Mutating an antibody Fv against a DUF370 protein

The target is a DUF370 domain-containing protein from Thermaerobacter: MFLHIGSDAILPCREIVAILDAELLRHSQAVRDLVALQQLEKRVTDLSGGQPRSIVVADRGIFLSPISVLTLRRRGNVLLTEGTAPAR

The starting Fv, with heavy and light chains each numbered sequentially: VH: QVQLQESGPGLVAPSQSLSITCTVSGFSLTSYTVNWVRQPPGKGLEWLGMITTIGRTKYNSALKSRLSISKDNSKSQVFLKMNSLHTDDTARYYCARDEFHALDYWGQGTTVTVSS VL: DIVLTQSPASLSASVGETVTITCRASGNVSIFLAWYQQKQGKSPQLLVYYAKYLADGVPSRFSGSGSGTQYSLKINSLQPDDFGSYYCQHASPPSTFGGGTKLEIK

All structures and outcomes here are computational predictions of the binding interface, not measurements.

1. The prediction for light Y50V is a large setback relative to the starting design. In CDR-L2, Y50 rests against target L25, and with valine there the Fv has no reliable placement on the target. A short, branched side chain probably cannot reach the surface the ring covers. The starting design remains the current lead.

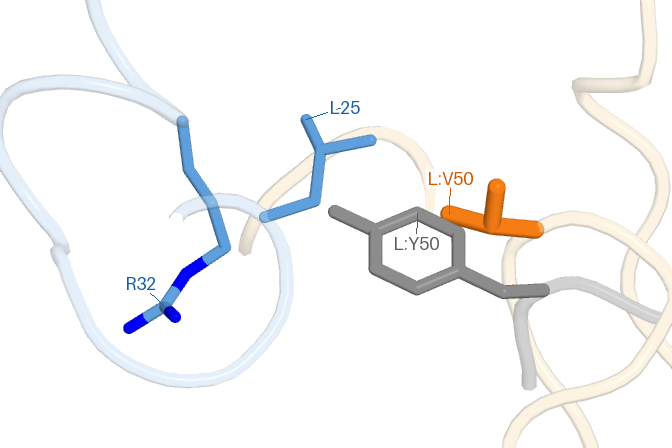
Light Y50V beside target L25 and R32, with the old side chain in gray, the new one in orange and target residues in blue. Dashes in these pictures mark polar contacts in a single prediction; only those that persist from model to model count as bonds in the text.

2. Against the current lead, heavy F100Y ranks higher for predicted binding. Either ring at this CDR-H3 position lies against target R26 and R32, so the contacts do not explain the gain. A hydroxyl may simply suit the polar surroundings of the arginines better. The mutation is carried forward.

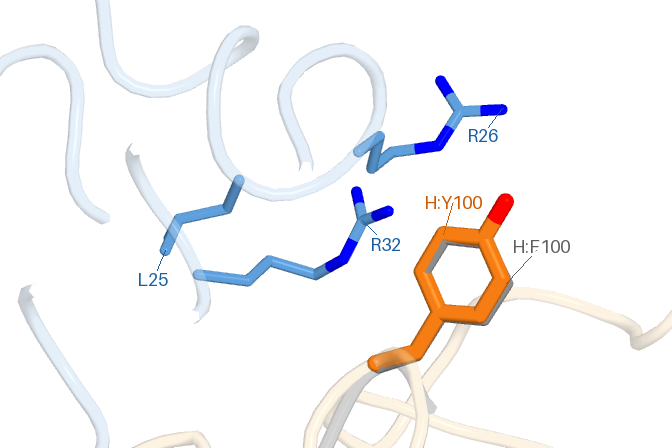
Heavy F100Y with target L25, R26 and R32.

3. Light F32Q is predicted to bind far more loosely than the current lead. The CDR-L1 phenylalanine covers target V35, Q39 and V44, whereas the glutamine variant yields no convincing complex. A flexible amide is presumably a poor substitute for a ring on this largely nonpolar patch, and F32 stays.

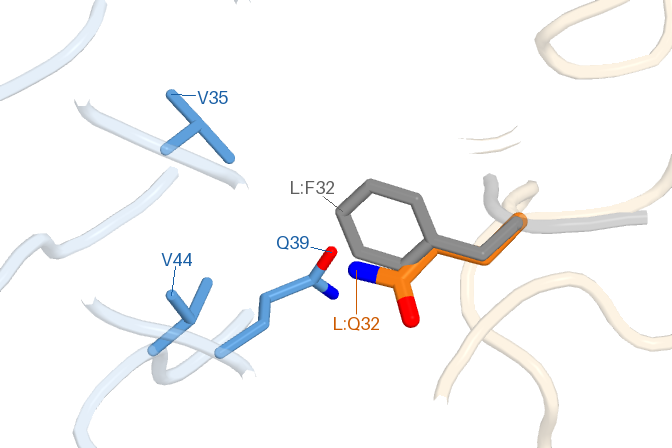
Light F32Q with target V35, Q39 and V44.

4. With heavy R56K/light F32W, the Fv is expected to bind more strongly than the current lead. In CDR-H2, lysine does what arginine did, lying along target L40 and forming a salt bridge with E41. The tryptophan keeps target V35 and Q39 but gives up V44. Nearby, light Y50 gains a hydrogen bond to the target L25 backbone and contact with R26. The larger ring may adjust how the light chain sits, but neither mutation can be credited alone. Both are carried forward.

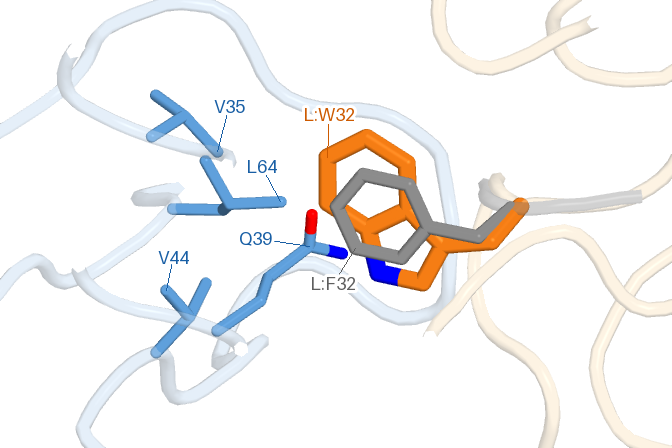
Light F32W with target V35, Q39, V44 and L64.

5. Heavy M50F comes out as a neutral change in the prediction. Phenylalanine meets target L40 from CDR-H2 just as methionine does, while heavy S31 and Y32 lose target Q29 and heavy T52 loses target L37. The extra bulk seems tolerated without being useful, and the current lead keeps M50.

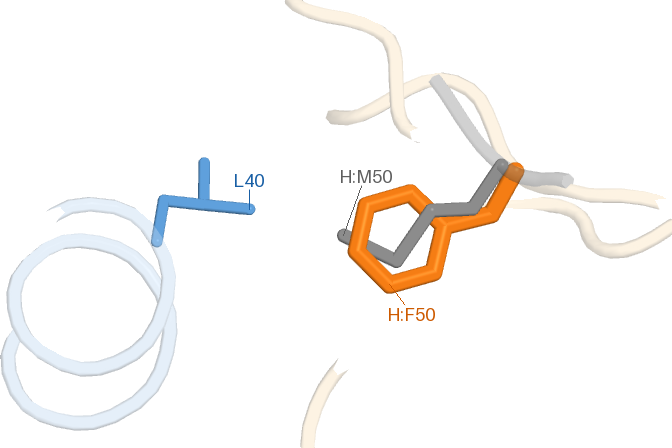
Heavy M50F with target L40.

6. Compared with the current lead, heavy T52I/light K52S ranks about equally for modelled binding. Isoleucine in CDR-H2 touches the same target residues as threonine, L37 and L40, and serine in CDR-L2 drops the lysine's marginal contact with target Q51. Light P93 replaces light W32 against target Q39, while heavy M50 and I54 lose target L40 and L37, respectively. The mutations could each be neutral or could offset one another. Neither is kept.

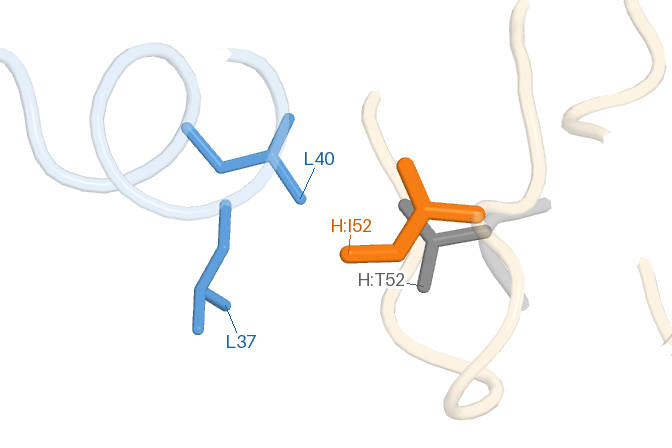
Heavy T52I with target L37 and L40.

7. Light Y50F is expected to be much looser than the current lead. The ring still reaches target L25, but it loses the hydrogen bond to that residue's backbone and trades target R26 for R32. Heavy H101 shifts from target R32 to A36, and heavy M50 and K58 come away from target L40. Since only a hydroxyl is removed, its hydrogen bond probably helps hold the wider interface in register. Y50 stays.

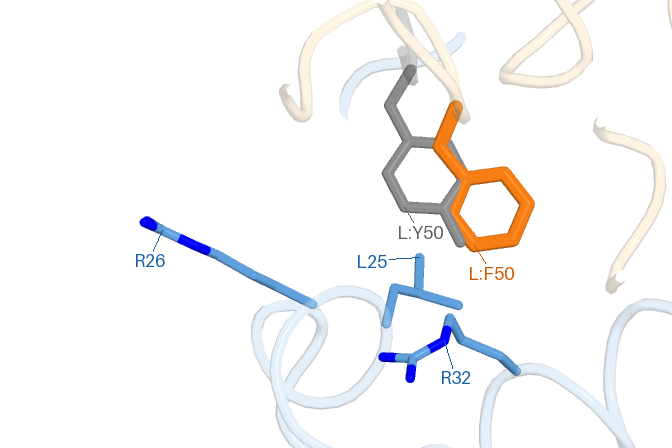
Light Y50F with target L25, R26 and R32.

8. With light W32I, the Fv is predicted to bind far more weakly than the current lead. The indole sits on target V35 and Q39, and isoleucine leaves no well-defined binding mode. Taken with step 3, this suggests that the site needs a broad aromatic face and that hydrophobicity alone is insufficient. W32 is retained.

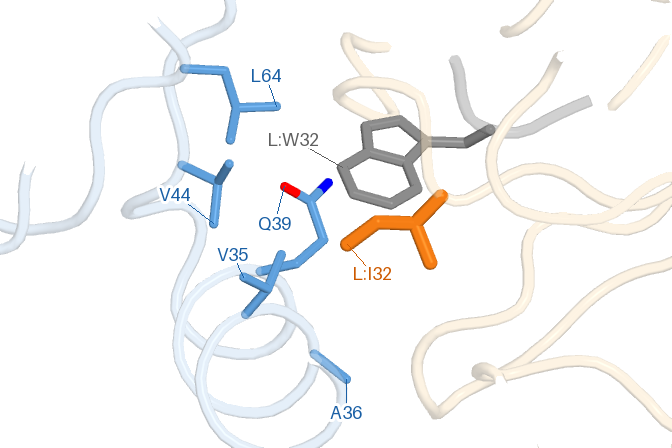
Light W32I with target V35, A36, Q39, V44 and L64.

9. For heavy T52L, the computed result is an improvement. Leucine keeps the threonine's contacts with target L37 and L40 and adds A36 on the same helix. As in step 6, light P93 takes over target Q39 from light W32, and heavy M50 loses target L40. Leucine branches farther from the backbone than threonine or isoleucine, which may let it fill this nonpolar patch more completely. This variant becomes the current lead.

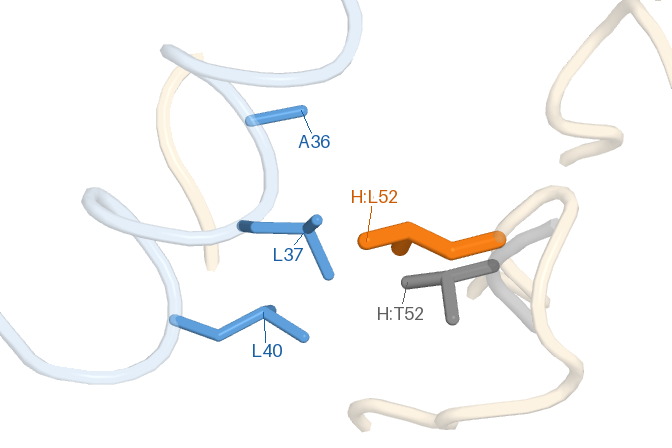
Heavy T52L with target A36, L37 and L40.

10. Set against the current lead, heavy H101S ranks lower for predicted binding. The CDR-H3 histidine fits against target R32 and V35 and hydrogen-bonds to Q39, which serine only grazes. Light W32 regains target Q39, but light I31 loses target L64. Serine is probably too short to supply both packing and a polar partner, so H101 stays.

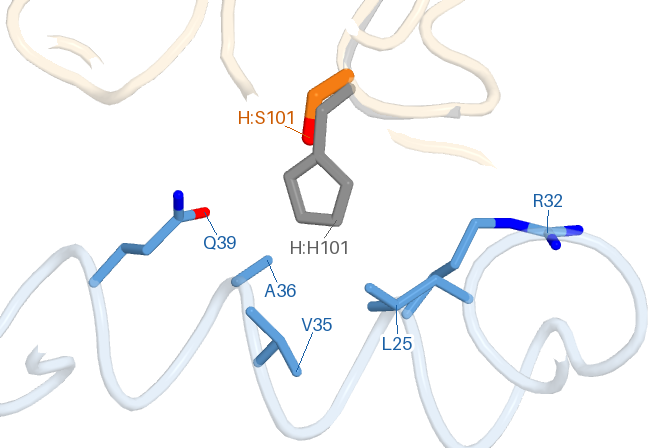
Heavy H101S with target L25, R32, V35, A36 and Q39.

11. Heavy H101Y is modelled as far looser than the current lead. Tyrosine leaves target R32 and V35 to lie against A36 and Q39, hydrogen-bonding to the A36 backbone instead of to Q39. Heavy Y100 picks up target Q29, D33 and A36, while heavy L52 loses target A36 and L37, and heavy I54 also loses L37. The larger ring appears to win its new contacts by displacing CDR-H2, and it is not kept.

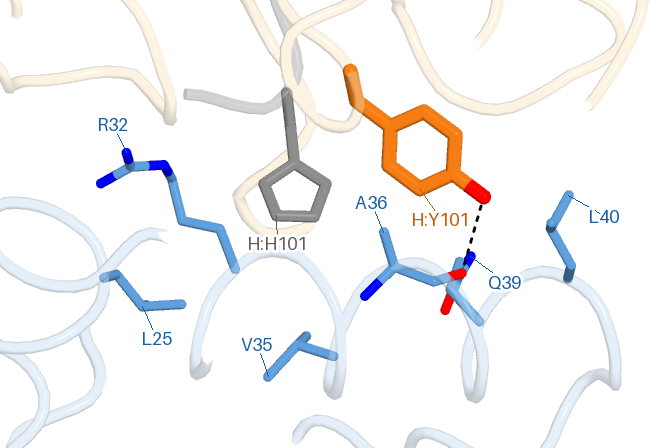
Heavy H101Y with target L25, R32, V35, A36, Q39 and L40.

12. With heavy T53I, the Fv is expected to bind more weakly than the current lead. This CDR-H2 threonine only brushes target D33, whereas isoleucine presses against it. Light W32 regains target Q39, but the backbone hydrogen bond between heavy S31 and target Q29 disappears. That loss, or the cost of covering a carboxylate with hydrocarbon, may explain the decline. T53 stays.

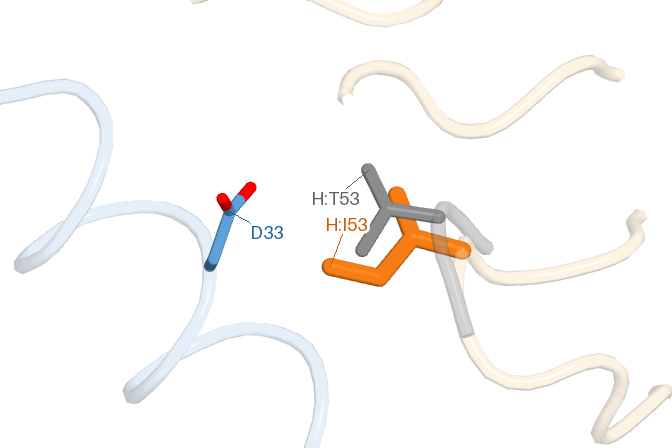
Heavy T53I with target D33.

13. Heavy T53K amounts to a neutral change in predicted binding. Lysine lies against target D33 and forms a salt bridge with it. The charges match, but desolvating them and ordering a flexible side chain may cost as much as the pairing returns. The current lead is unchanged.

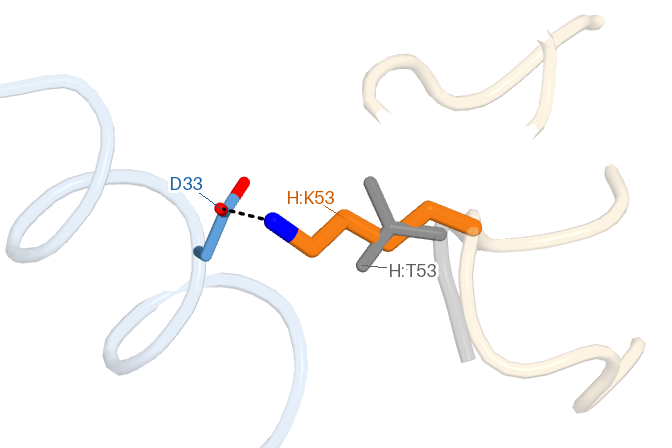
Heavy T53K with target D33.

14. Beside the current lead, heavy T53S ranks about equally for computed binding. Serine, like threonine, makes only glancing contact with target D33, so the threonine's methyl group seems to contribute little. The mutation is not carried forward.

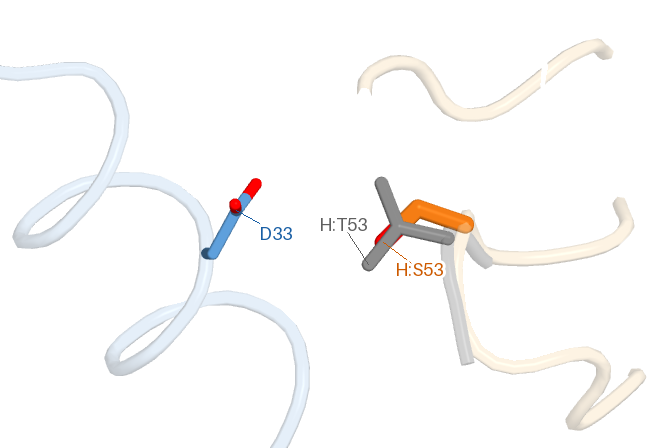
Heavy T53S with target D33.

15. Light Y49R is predicted to be much looser than the current lead. Although it is a framework residue, Y49 hydrogen-bonds to target R26, and the arginine variant cannot be placed on the target with confidence. Losing that bond while bringing two positive charges together is a plausible cause. Y49 stays.

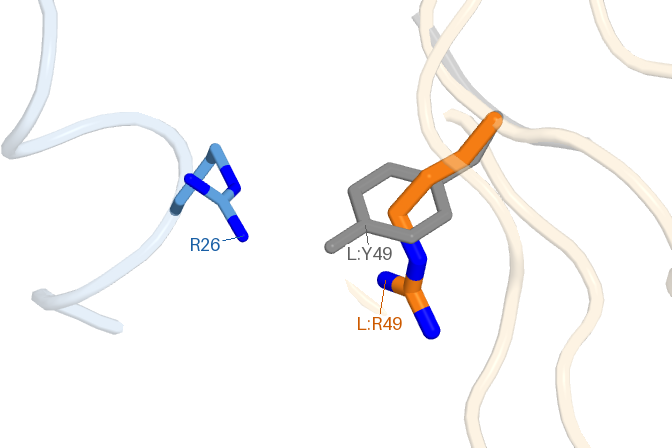
Light Y49R near target R26, with the variant superimposed on the earlier design's pose.

16. With heavy Y32Q, the Fv is expected to bind about as strongly as the current lead. Either side chain at this CDR-H1 position only skims target Q29, so the ring appears dispensable here. The current lead stands.

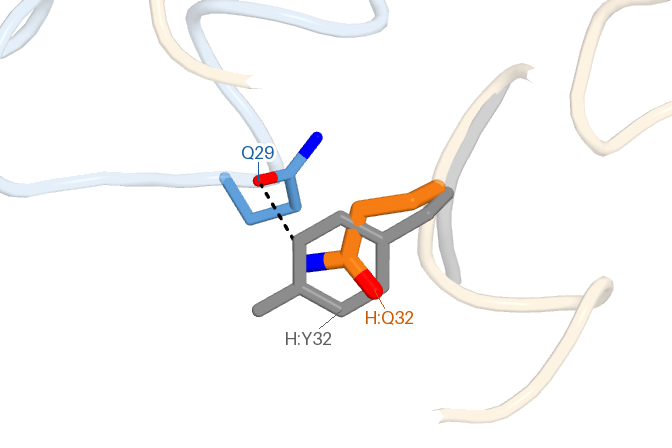
Heavy Y32Q with target Q29.

17. For light S30K, the prediction is a large setback. The CDR-L1 serine sits close against target D46 and hydrogen-bonds to it, while lysine gives no dependable model of the complex. Despite its complementary charge, lysine is probably too long for a space suited to a small hydrogen-bond donor. S30 is retained.

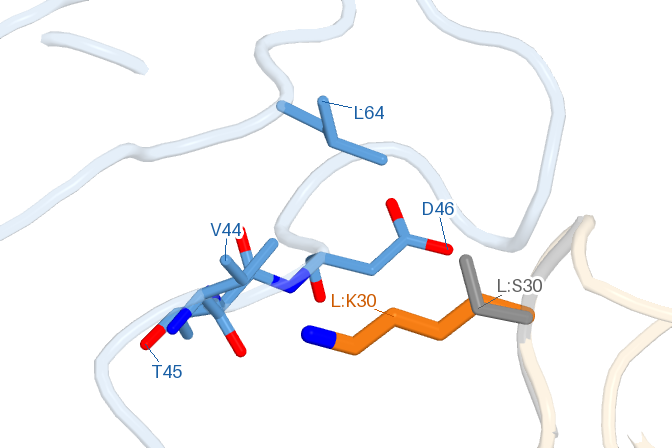
Light S30K near target V44, T45, D46 and L64, with the variant superimposed on the earlier design's pose.

18. Relative to the current lead, light P93L ranks about equally for predicted binding. Leucine in CDR-L3 contacts target Q39 and L40, as proline does. Light W32 gains target L25 and light S67 gains a hydrogen bond to the target G49 backbone, but heavy H101 and light S92 lose their hydrogen bonds to target Q39. These changes may roughly cancel, and P93 stays.

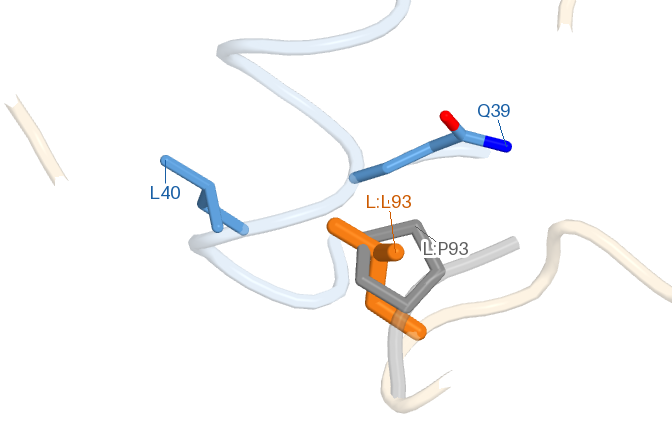
Light P93L with target Q39 and L40.

The best design overall comes from step 9 and carries heavy T52L/R56K/F100Y and light F32W. It ranks far above the starting Fv for predicted binding, and its interface is modelled with confidence.

Its sequence is: VH: QVQLQESGPGLVAPSQSLSITCTVSGFSLTSYTVNWVRQPPGKGLEWLGMILTIGKTKYNSALKSRLSISKDNSKSQVFLKMNSLHTDDTARYYCARDEYHALDYWGQGTTVTVSS VL: DIVLTQSPASLSASVGETVTITCRASGNVSIWLAWYQQKQGKSPQLLVYYAKYLADGVPSRFSGSGSGTQYSLKINSLQPDDFGSYYCQHASPPSTFGGGTKLEIK

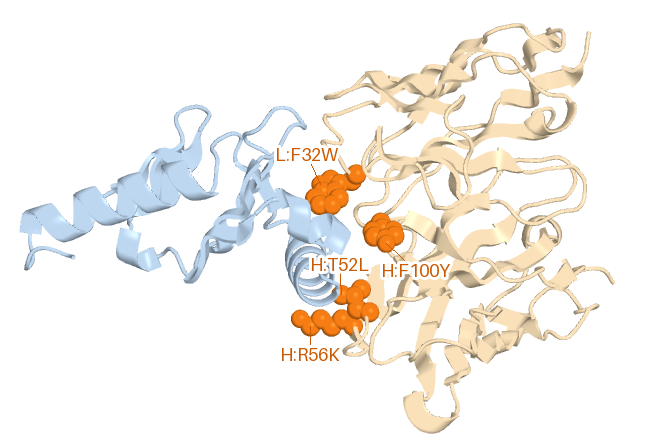
The final complex, with the target in pale blue, the Fv in pale orange and the side chains that differ from the start as orange spheres.

On the light chain, the predictions favor a broad aromatic residue at 32 against target V35, a tyrosine at 50 that can hydrogen-bond to the target L25 backbone, a tyrosine at 49 for target R26, and a small serine at 30 for target D46. On the heavy chain, they favor leucine at 52 across target A36, L37 and L40, tyrosine at 100 against target R26 and R32, and histidine at 101, which seems the right size to meet target R32 and V35 while bonding to Q39. Heavy E99 also forms a salt bridge with target R32, though its contribution is untested, and heavy K56 and light W32 are supported only as a pair.

The predictions argue against removing the ring at light 32 or the hydroxyl at light 50, putting long cationic residues at light 30 or 49, and making heavy 101 smaller or bulkier. Heavy 53 accepts polar side chains beside target D33 but fares worse with isoleucine. Heavy 32, heavy 50 and light 93 tolerate the mutations tried without benefiting from them. Overall, the models favor modest refinements of shape that preserve the aromatic packing and hydrogen bonds, and a new contact or matching charge does not by itself improve predicted binding.